Interviewer: What surface of the target does the binder cover?

Designer: Mostly a face of β-strands rich in aromatic side chains, with neighboring loops and part of a helix. The target is a DUF4258 domain-containing protein from the Terrabacteria group, and the binder is a nanobody. All structures and binding effects here are computed estimates, unchecked by experiment.

Interviewer: The target sequence is: MQFRYSRHSLERQVLRELPPGMAEVVFSQADNHYYDSLTRALVAVKRMLFQGVERDVALTYLWNVEQEIICITIHPLKDGQKERRVQNERWTPYESESAL

The starting nanobody is: EVQLVESGGGLVQTGGSLRLSCTASGSISSFILMGWYRQVPGTQYELVAGIFRGGNTFYEDSVKGRFTISRDNAKNTLYLQMNSLKPEDTGMYYCAGLDVKSISSSWGQGTQVTVSS

Structure prediction before any mutation:
């Protein structure tokens, strides 16, 4: 499996500030994965340091028939943002409760 | 590597039903996500339905209420029940599984669904 970045995501400031391999870390070590009904994409979220502050960091991705993970965006979430998106049913979580 | 093989496609009239099956060569419990993609030739692949390992399901808006994804871990099989089929559902349907820990995925070769008016 290889990560591929869309041309638009390569031009975004967020990618210029990311350590090499952060997308793979968020993807493989996510606290949860989601389906986003608005964007029709998948989201991996990991609590981690981002610019010196612990934040929920979200990777928006597609996975395609060529067996690639296409990174669309990666960015920190605002406080409470993932919870609100699950509550309003925009996001369908992989785990409904984190304490399984 | 887990191999996936789809079956159950065919020609059906508008309003009809089909049940697609996807049989794995090994355990499907390692996939965090399994799903069905479809493609009409010359268009992009779209993720039609998915099921997370924890059991939560999701659907693309155009198929909600008509399609149901399910799985049987004991048989290593993923299913897509397709009801109230429309000509726009015509396409090649692919079964796929994603394992985020090993950063790997498996895809089938597809099964054709053709919905006539």
């Amino acid at each position: 499996m290889q990560f591929r970045y869309s041309r638009h995501s390569l031009e975004r400031q967020v990618l210029r500030e990311l350590p090499p391999g952060m997308a793979e870390v968020v993807f493989s070590q996510a606290d949860n994965h989601y389906y986003d009904s608005l964007t029709r994409a998948l989201v991996a979220v990991k609590r981690m340091l981002f610019q010196g502050v612990e934040r929920d960091v979200a990777l928006t991705y597609l996975w395609n028939v060529e067996q690639e993970i296409i990174c669309i965006t990666i960015h920190p979430l605002k406080d409470g943002q993932k919870e609100r998106r699950v509550q309003n049913e925009r996001w369908t979580p992989y785990e409904s409760e984190s304490a399984l | 590597e887990v191999q996936l093989v789809e079956s159950g496609g065919g020609l059906v009239q508008t309003g009809g039903s089909l049940r697609l099956s996807c049989t794995a060569s090994g355990s499907i419990s390692s996939f965090i996500l399994m799903g069905w993609y479809r493609q009409v030739p010359g268009t992009q692949y779209e993720l039609v339905a998915g099921i997370f390992r924890g059991g939560n399901t999701f659907y693309e808006d155009s198929v909600k209420g008509r399609f149901t994804i399910s799985r049987d871990n004991a048989k290593n099989t993923l299913y897509l029940q397709m009801n109230s089929l429309k000509p726009e559902d015509t396409g090649m349907y692919y079964c796929a599984g994603l394992d985020v820990k090993s950063i790997s995925s498996s895809w089938g070769q597809g099964t054709q669904v053709t919905v006539s008016s």

Numbering runs sequentially along each chain, with no antibody scheme. Each step modifies the incumbent, the best design so far. What does L33R do in CDR1?

Designer: The binder's L33 rests against the target's L42 and W63. With arginine, predicted binding is much weaker, and no reliable pose emerges. A charge is probably hard to bury between those nonpolar side chains.

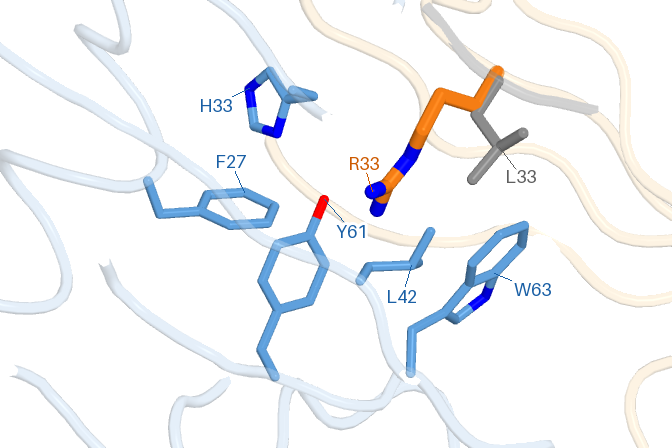
L33R overlaid on the incumbent's pose, with the old side chain gray, the new one orange, and target residues including L42 and W63 blue. These views use one predicted model apiece and draw its polar contacts as dashes; the text follows the consensus of the predictions, so the two can differ.

Interviewer: What about A96W, in CDR3?

Designer: The small A96 lies against the target's W63. Tryptophan is expected to hurt badly, leaving the binder's placement uncertain. There may be no room for a second large ring.

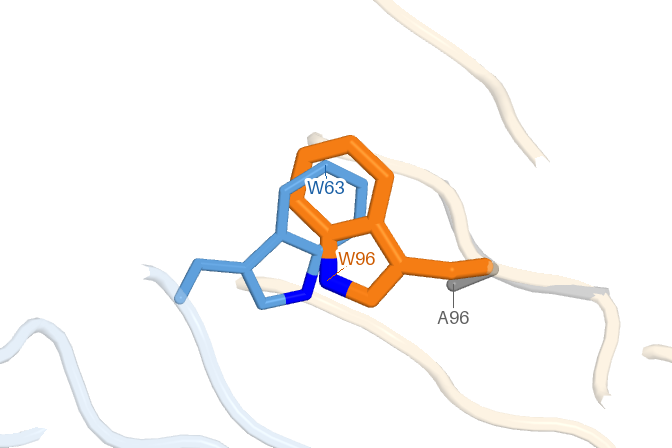
A96W superimposed on the incumbent's pose beside the target's W63.

Interviewer: And L98F, in the same loop?

Designer: L98 touches the target's F27 and W63. The substitution is predicted to be severely damaging, with no dependable complex. Phenylalanine is also hydrophobic, so its broad, rigid shape is the likelier problem.

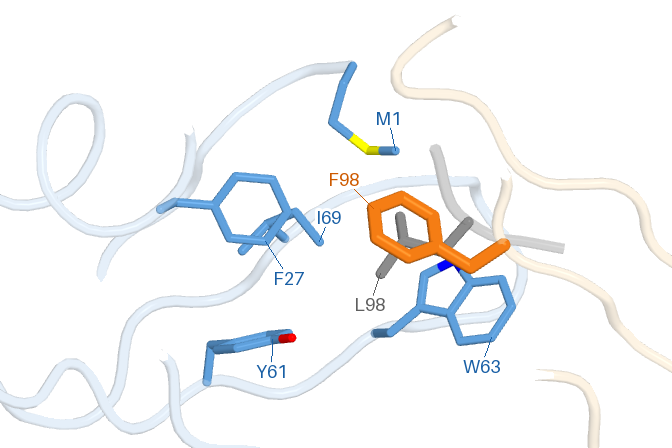
L98F among the target's M1, F27, Y61, W63 and I69.

Interviewer: F58Y adds a hydroxyl in CDR2. How does it fare?

Designer: F58 meets the target's Y35 and T92. The tyrosine variant is far less likely to bind, by the model, and has no settled pose. The hydroxyl may crowd the site or be buried without a partner.

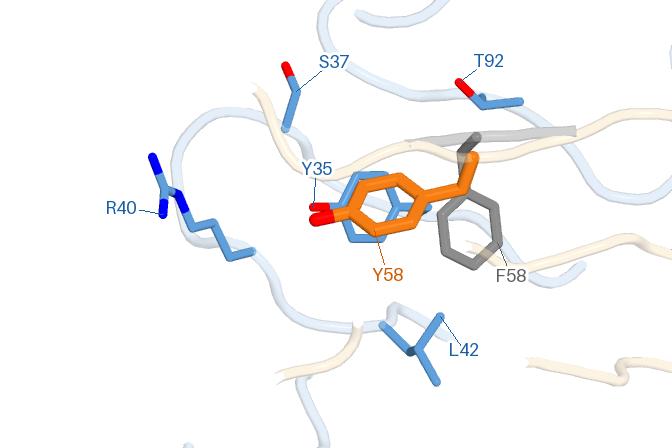
F58Y overlaid on the incumbent's pose near the target's Y35, L42 and T92.

Interviewer: What happens with S105E?

Designer: This CDR3 serine only grazes the target's M1, W63 and Q67. Predicted binding is weaker with glutamate. The pose becomes uncertain, so I can only suggest that a longer, charged side chain sits poorly so close to W63.

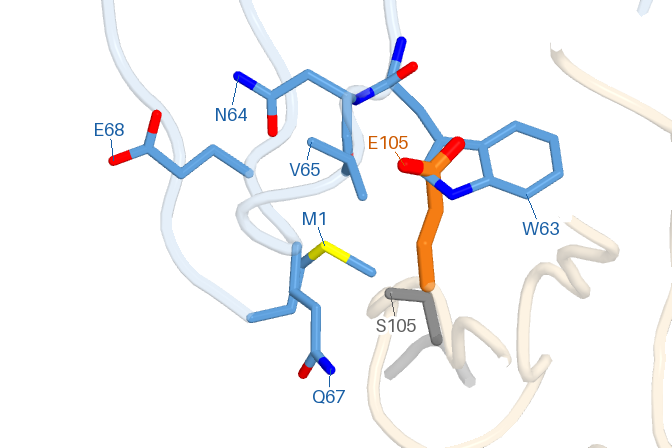
S105E placed on the incumbent's pose near the target's M1, W63 and Q67.

Interviewer: And V100T?

Designer: V100, in CDR3, lies against the target's F27 and H33. Threonine is expected to help, and it joins the incumbent. It touches the same residues, so the contacts don't explain the gain. Plausibly it preserves valine's branched shape while its hydroxyl suits a partly polar spot beside histidine.

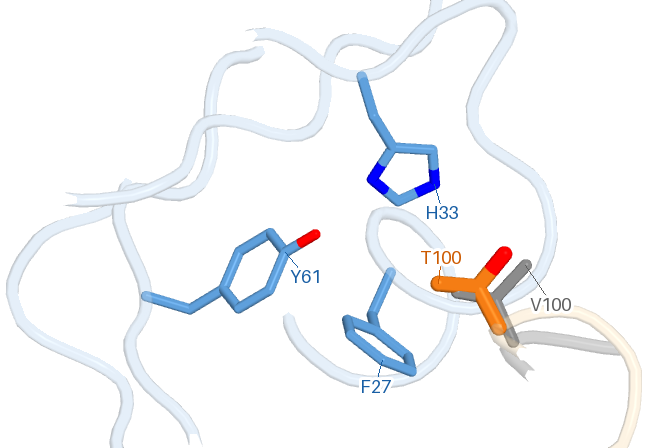
V100T beside the target's F27, H33 and Y61.

Interviewer: What does the combination N56L/F58V/S105V do?

Designer: In the incumbent, N56 hydrogen-bonds to the backbone of the target's P93, F58 contacts Y35 and T92, and the backbone of S105 bonds to Q67. Predicted binding is far weaker, without a trustworthy pose. Leucine cannot make asparagine's side-chain bond and valine covers less than a ring, but the blame can't be divided.

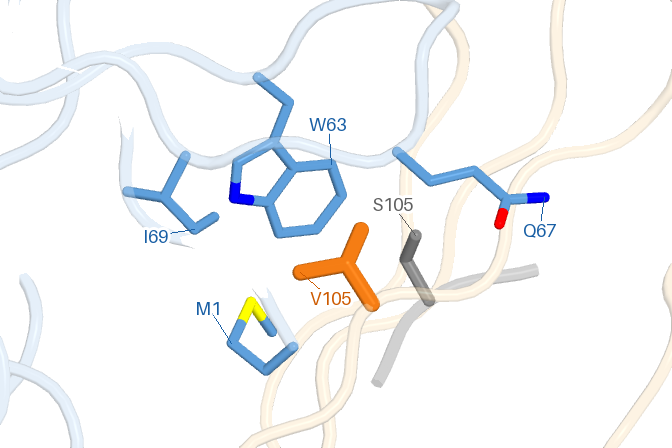
S105V, one of this step's substitutions, near the target's M1, W63, Q67 and I69.

Interviewer: Back at position 100, how about T100N?

Designer: T100 contacts the target's F27 and H33. Asparagine is predicted to be damaging, so threonine stays. N100 still touches F27 and hydrogen-bonds to H33. Elsewhere the binder gains backbone bonds to the target's W63 and Y94, while its F52 loses T92. Extra hydrogen bonds don't guarantee improvement, and threonine's compact branch may simply fit better.

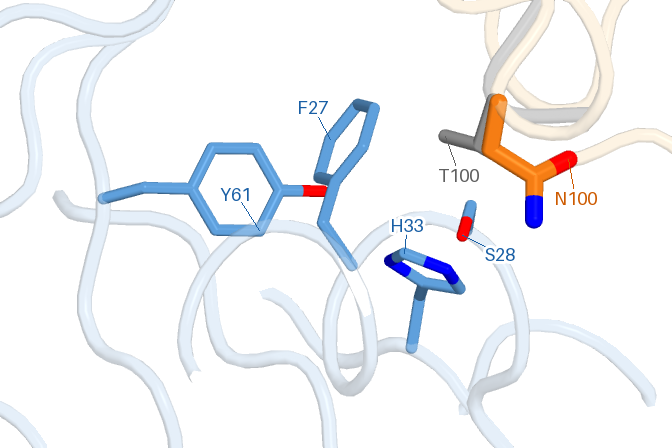
T100N with the target's F27, S28, H33 and Y61.

Interviewer: What does I32F do in CDR1?

Designer: I32 sits against the target's H33 and Y94. Predicted binding is stronger with phenylalanine, which is carried forward. It keeps both partners, and a flat ring probably matches their rings better. The gain comes even though the binder's L98 loses contact with F27, and its T100 with H33.

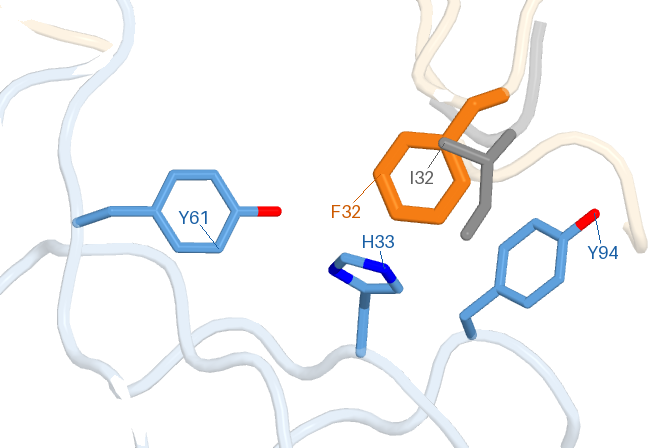
I32F next to the target's H33, Y61 and Y94.

Interviewer: Take F52G/F58M/S105E.

Designer: The binder's F52 spans the target's Y34, T92, P93 and Y94, F58 meets Y35 and T92, and S105 now touches W63. The set is expected to hurt greatly, and no clear pose results. Removing both CDR2 rings probably costs packing, though S105E was already unfavorable alone.

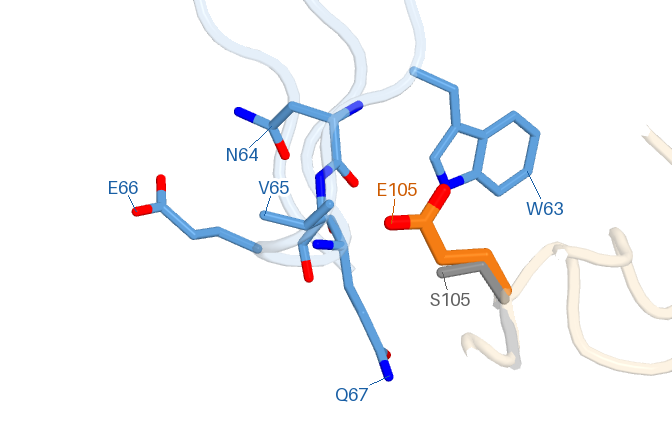
S105E from this step, overlaid on the incumbent's pose near the target's W63, V65 and Q67.

Interviewer: What about D99Y?

Designer: D99, in CDR3, has no consistent contact with the target. With tyrosine the design is less likely to bind, by the model. The new ring only brushes the target's M1, so contacts offer little explanation. An effect on the loop's shape is possible.

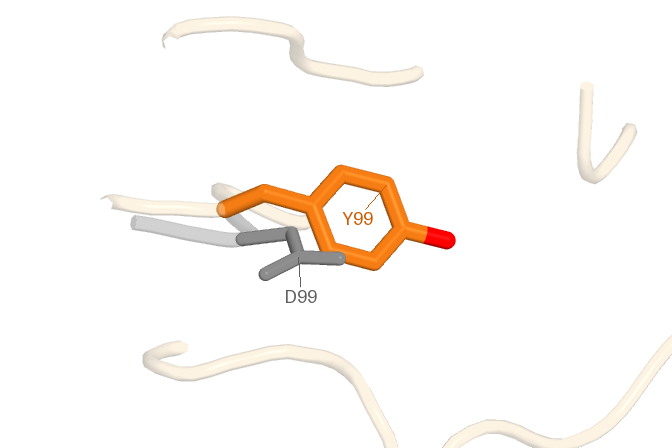
D99Y, with no target residue near enough to be drawn.

Interviewer: And Y59E/D99N/I103V?

Designer: Y59 skims the target's Y35, D99 has no steady partner, and I103 rests on M1, F3 and F27. The combination is predicted to be advantageous and becomes the incumbent. Each position's contacts stay much the same. Elsewhere, the binder's L47 gains the target's L62 and T100 regains H33, while F58 loses T92. The binder may seat itself better, but no single substitution can take credit.

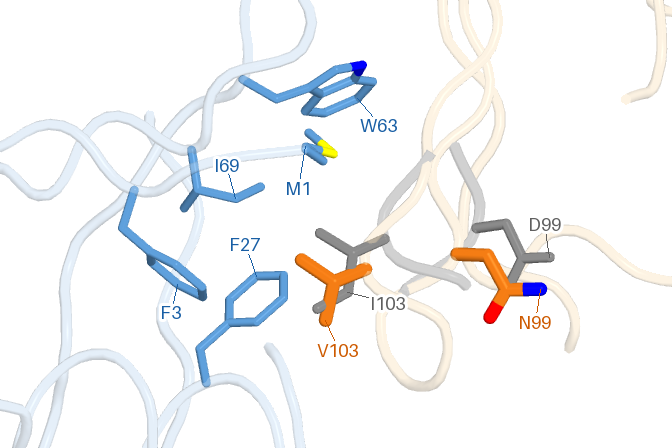
I103V and D99N, with the target's M1, F3, F27, W63 and I69.

Interviewer: How does F52V fare?

Designer: F52 now covers the target's Y34, P93 and Y94. Valine makes predicted binding much weaker, and the model finds no convincing arrangement. It is hydrophobic, but probably too short to bridge those residues as the ring does.

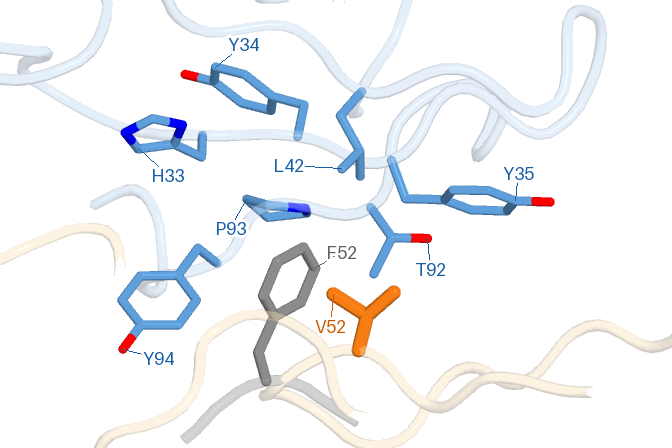
F52V near the target's Y34, P93 and Y94.

Interviewer: And A96K?

Designer: Again, the alanine touches the target's W63. Lysine is predicted to be highly damaging. It keeps W63, reaches V65 and hydrogen-bonds to that residue's backbone. Other CDR3 contacts appear too, but the binder's L47, F58 and T100 lose the target's L62, L42 and H33, respectively. Together with the tryptophan result, this suggests that a large side chain here disturbs the wider fit.

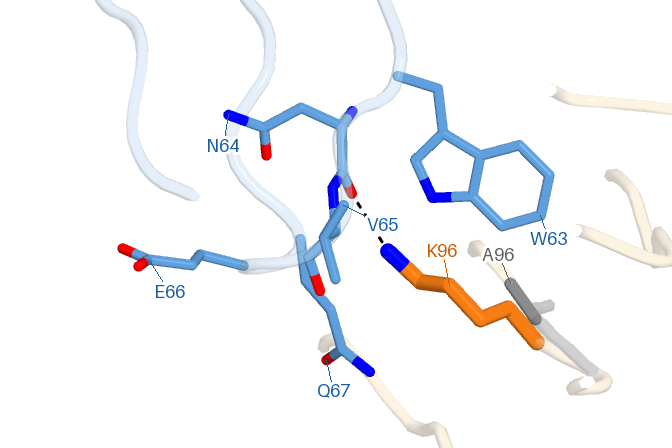
A96K beside the target's W63, N64 and V65.

Interviewer: What comes of F32L/L33I/F52P?

Designer: The binder's F32 touches the target's H33 and Y94, L33 touches L42 and W63, and F52 touches Y34, P93 and Y94. This variant is far less likely to bind, by the model, and its pose is unresolved. Both rings beside Y94 disappear and proline constrains the backbone. Either could matter, and L33I can't be judged separately.

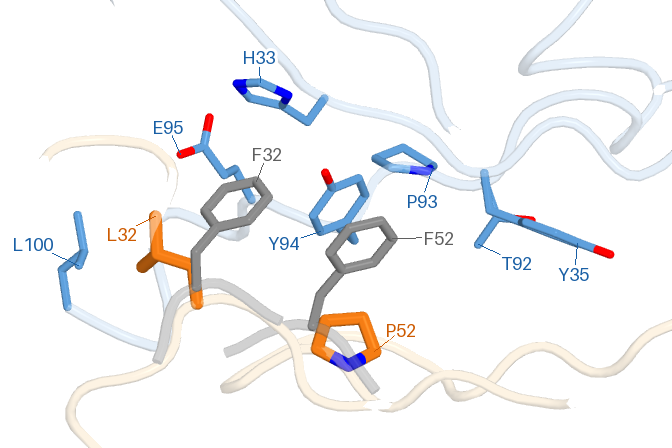
F52P and F32L near the target's H33, P93 and Y94.

Interviewer: What about R53L/S104N/S105N?

Designer: R53 hydrogen-bonds to the target's Y94, S104 grazes M1, and S105 rests against M1. Together the substitutions are expected to hurt. L53 keeps only nonpolar contact with Y94, N104 has no steady partner, and N105 bonds to the backbone of the target's V65. The binder's F52 regains T92, but its contacts with L62, L42 and H33 lapse as with A96K. The new contacts apparently don't repay the losses.

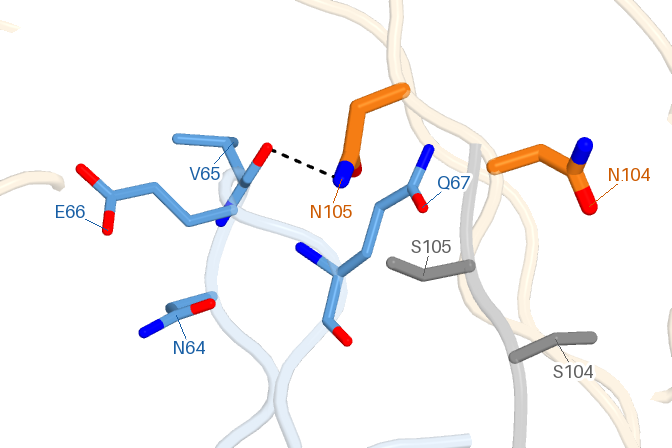
S105N and S104N near the target's N64, V65, E66 and Q67, with the incumbent overlaid on the new pose.

Interviewer: And G54N/T57K/V103L?

Designer: G54 and T57, in CDR2, lightly touch the target's Y94 and T92 respectively, while V103 contacts M1, F3 and F27. Predicted binding is much weaker. N54 settles against Y94 and K57 still skims T92, but L103 loses F3, and those same L47, F58 and T100 contacts vanish. Leucine's different branching or the loss of glycine's flexibility could be responsible.

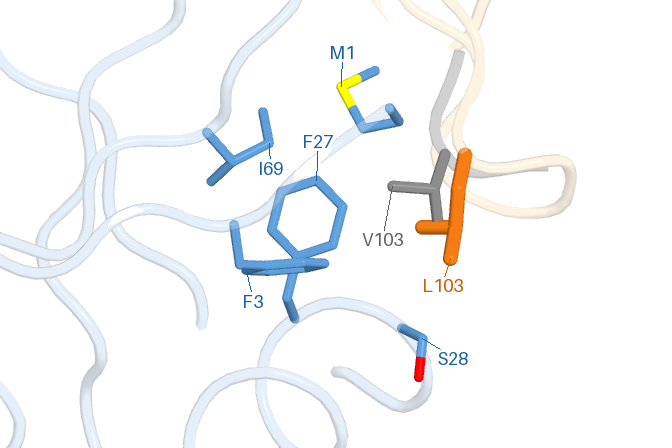
V103L from this step, near the target's M1, F3 and F27.

Interviewer: How does F32S/G54L/S105T come out?

Designer: F32 lies against the target's H33 and Y94, G54 brushes Y94, and S105 contacts M1. The set is expected to hurt considerably. S32 keeps Y94 but loses H33, L54 reaches the target's E95 and S96, and T105 touches M1 and W63. Losing the ring at 32 is a plausible cause, given the I32F result, although it isn't isolated here.

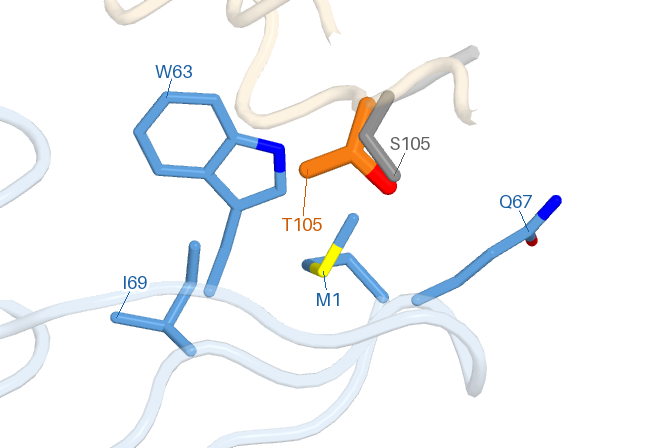
S105T from this step, near the target's M1, W63, Q67 and I69.

Interviewer: And L33F/R53S/F58G?

Designer: The binder's L33 meets the target's L42 and W63, R53 bonds to Y94, and F58 now rests on Y35 and L42. The combination is predicted to be very damaging, with no credible pose. It adds bulk at 33, shortens 53 and strips the side chain from 58, any of which could spoil the fit.

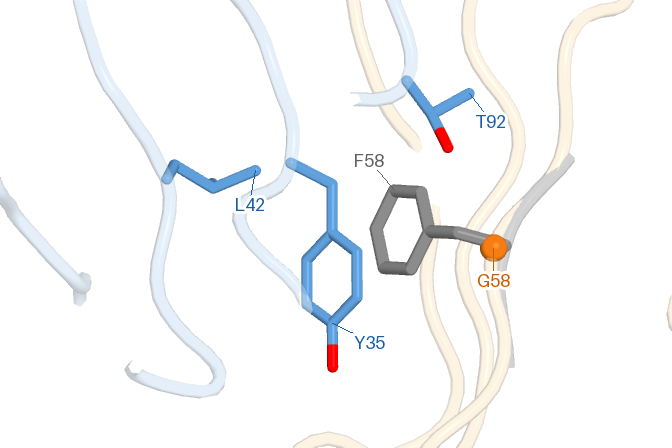
F58G from this step, overlaid on the incumbent's pose near the target's Y35, L42 and T92.

Interviewer: Which design is best overall?

Designer: The one carrying I32F/Y59E/D99N/V100T/I103V. Its predicted binding is much stronger than the starting nanobody's, and its interface is modeled with confidence.

Its sequence is: EVQLVESGGGLVQTGGSLRLSCTASGSISSFFLMGWYRQVPGTQYELVAGIFRGGNTFEEDSVKGRFTISRDNAKNTLYLQMNSLKPEDTGMYYCAGLNTKSVSSSWGQGTQVTVSS

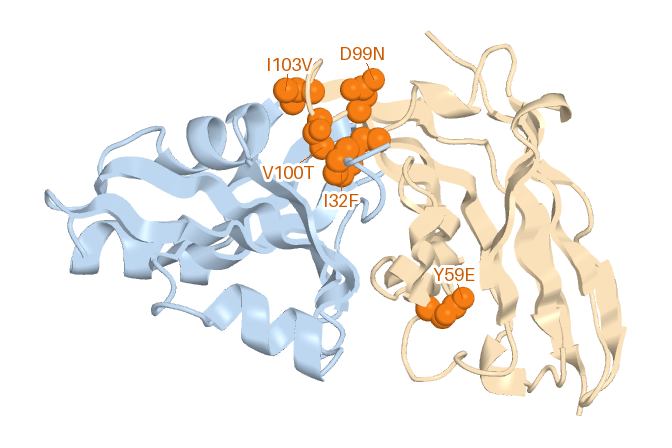
The final complex, with the target pale blue, the binder pale orange, and side chains that differ from the start as orange spheres.

Interviewer: So what does this target want from a binder?

Designer: The predictions favor closely fitted nonpolar side chains around the target's W63: leucine at binder positions 33 and 98, and a small alanine at 96. The framework's Y37 and W107 also pack there and hydrogen-bond to the target's backbone, while E60 forms a salt bridge with the target's R40, though none of these three is varied.

Along the target's H33 to Y35 and P93 to Y94, the model prefers phenylalanine at binder positions 32, 52 and 58. R53 and N56 supply hydrogen bonds nearby, but their individual worth is unresolved. Near the target's F27, compact branched residues are favored: threonine at 100, and valine or isoleucine at 103.

The predictions argue against charge at 33, bulk at 96, a ring at 98 or 99, a smaller residue at 52, tyrosine at 58 and glutamate at 105. They also caution against chasing new hydrogen bonds, since several variants gain one and are still predicted to bind more weakly.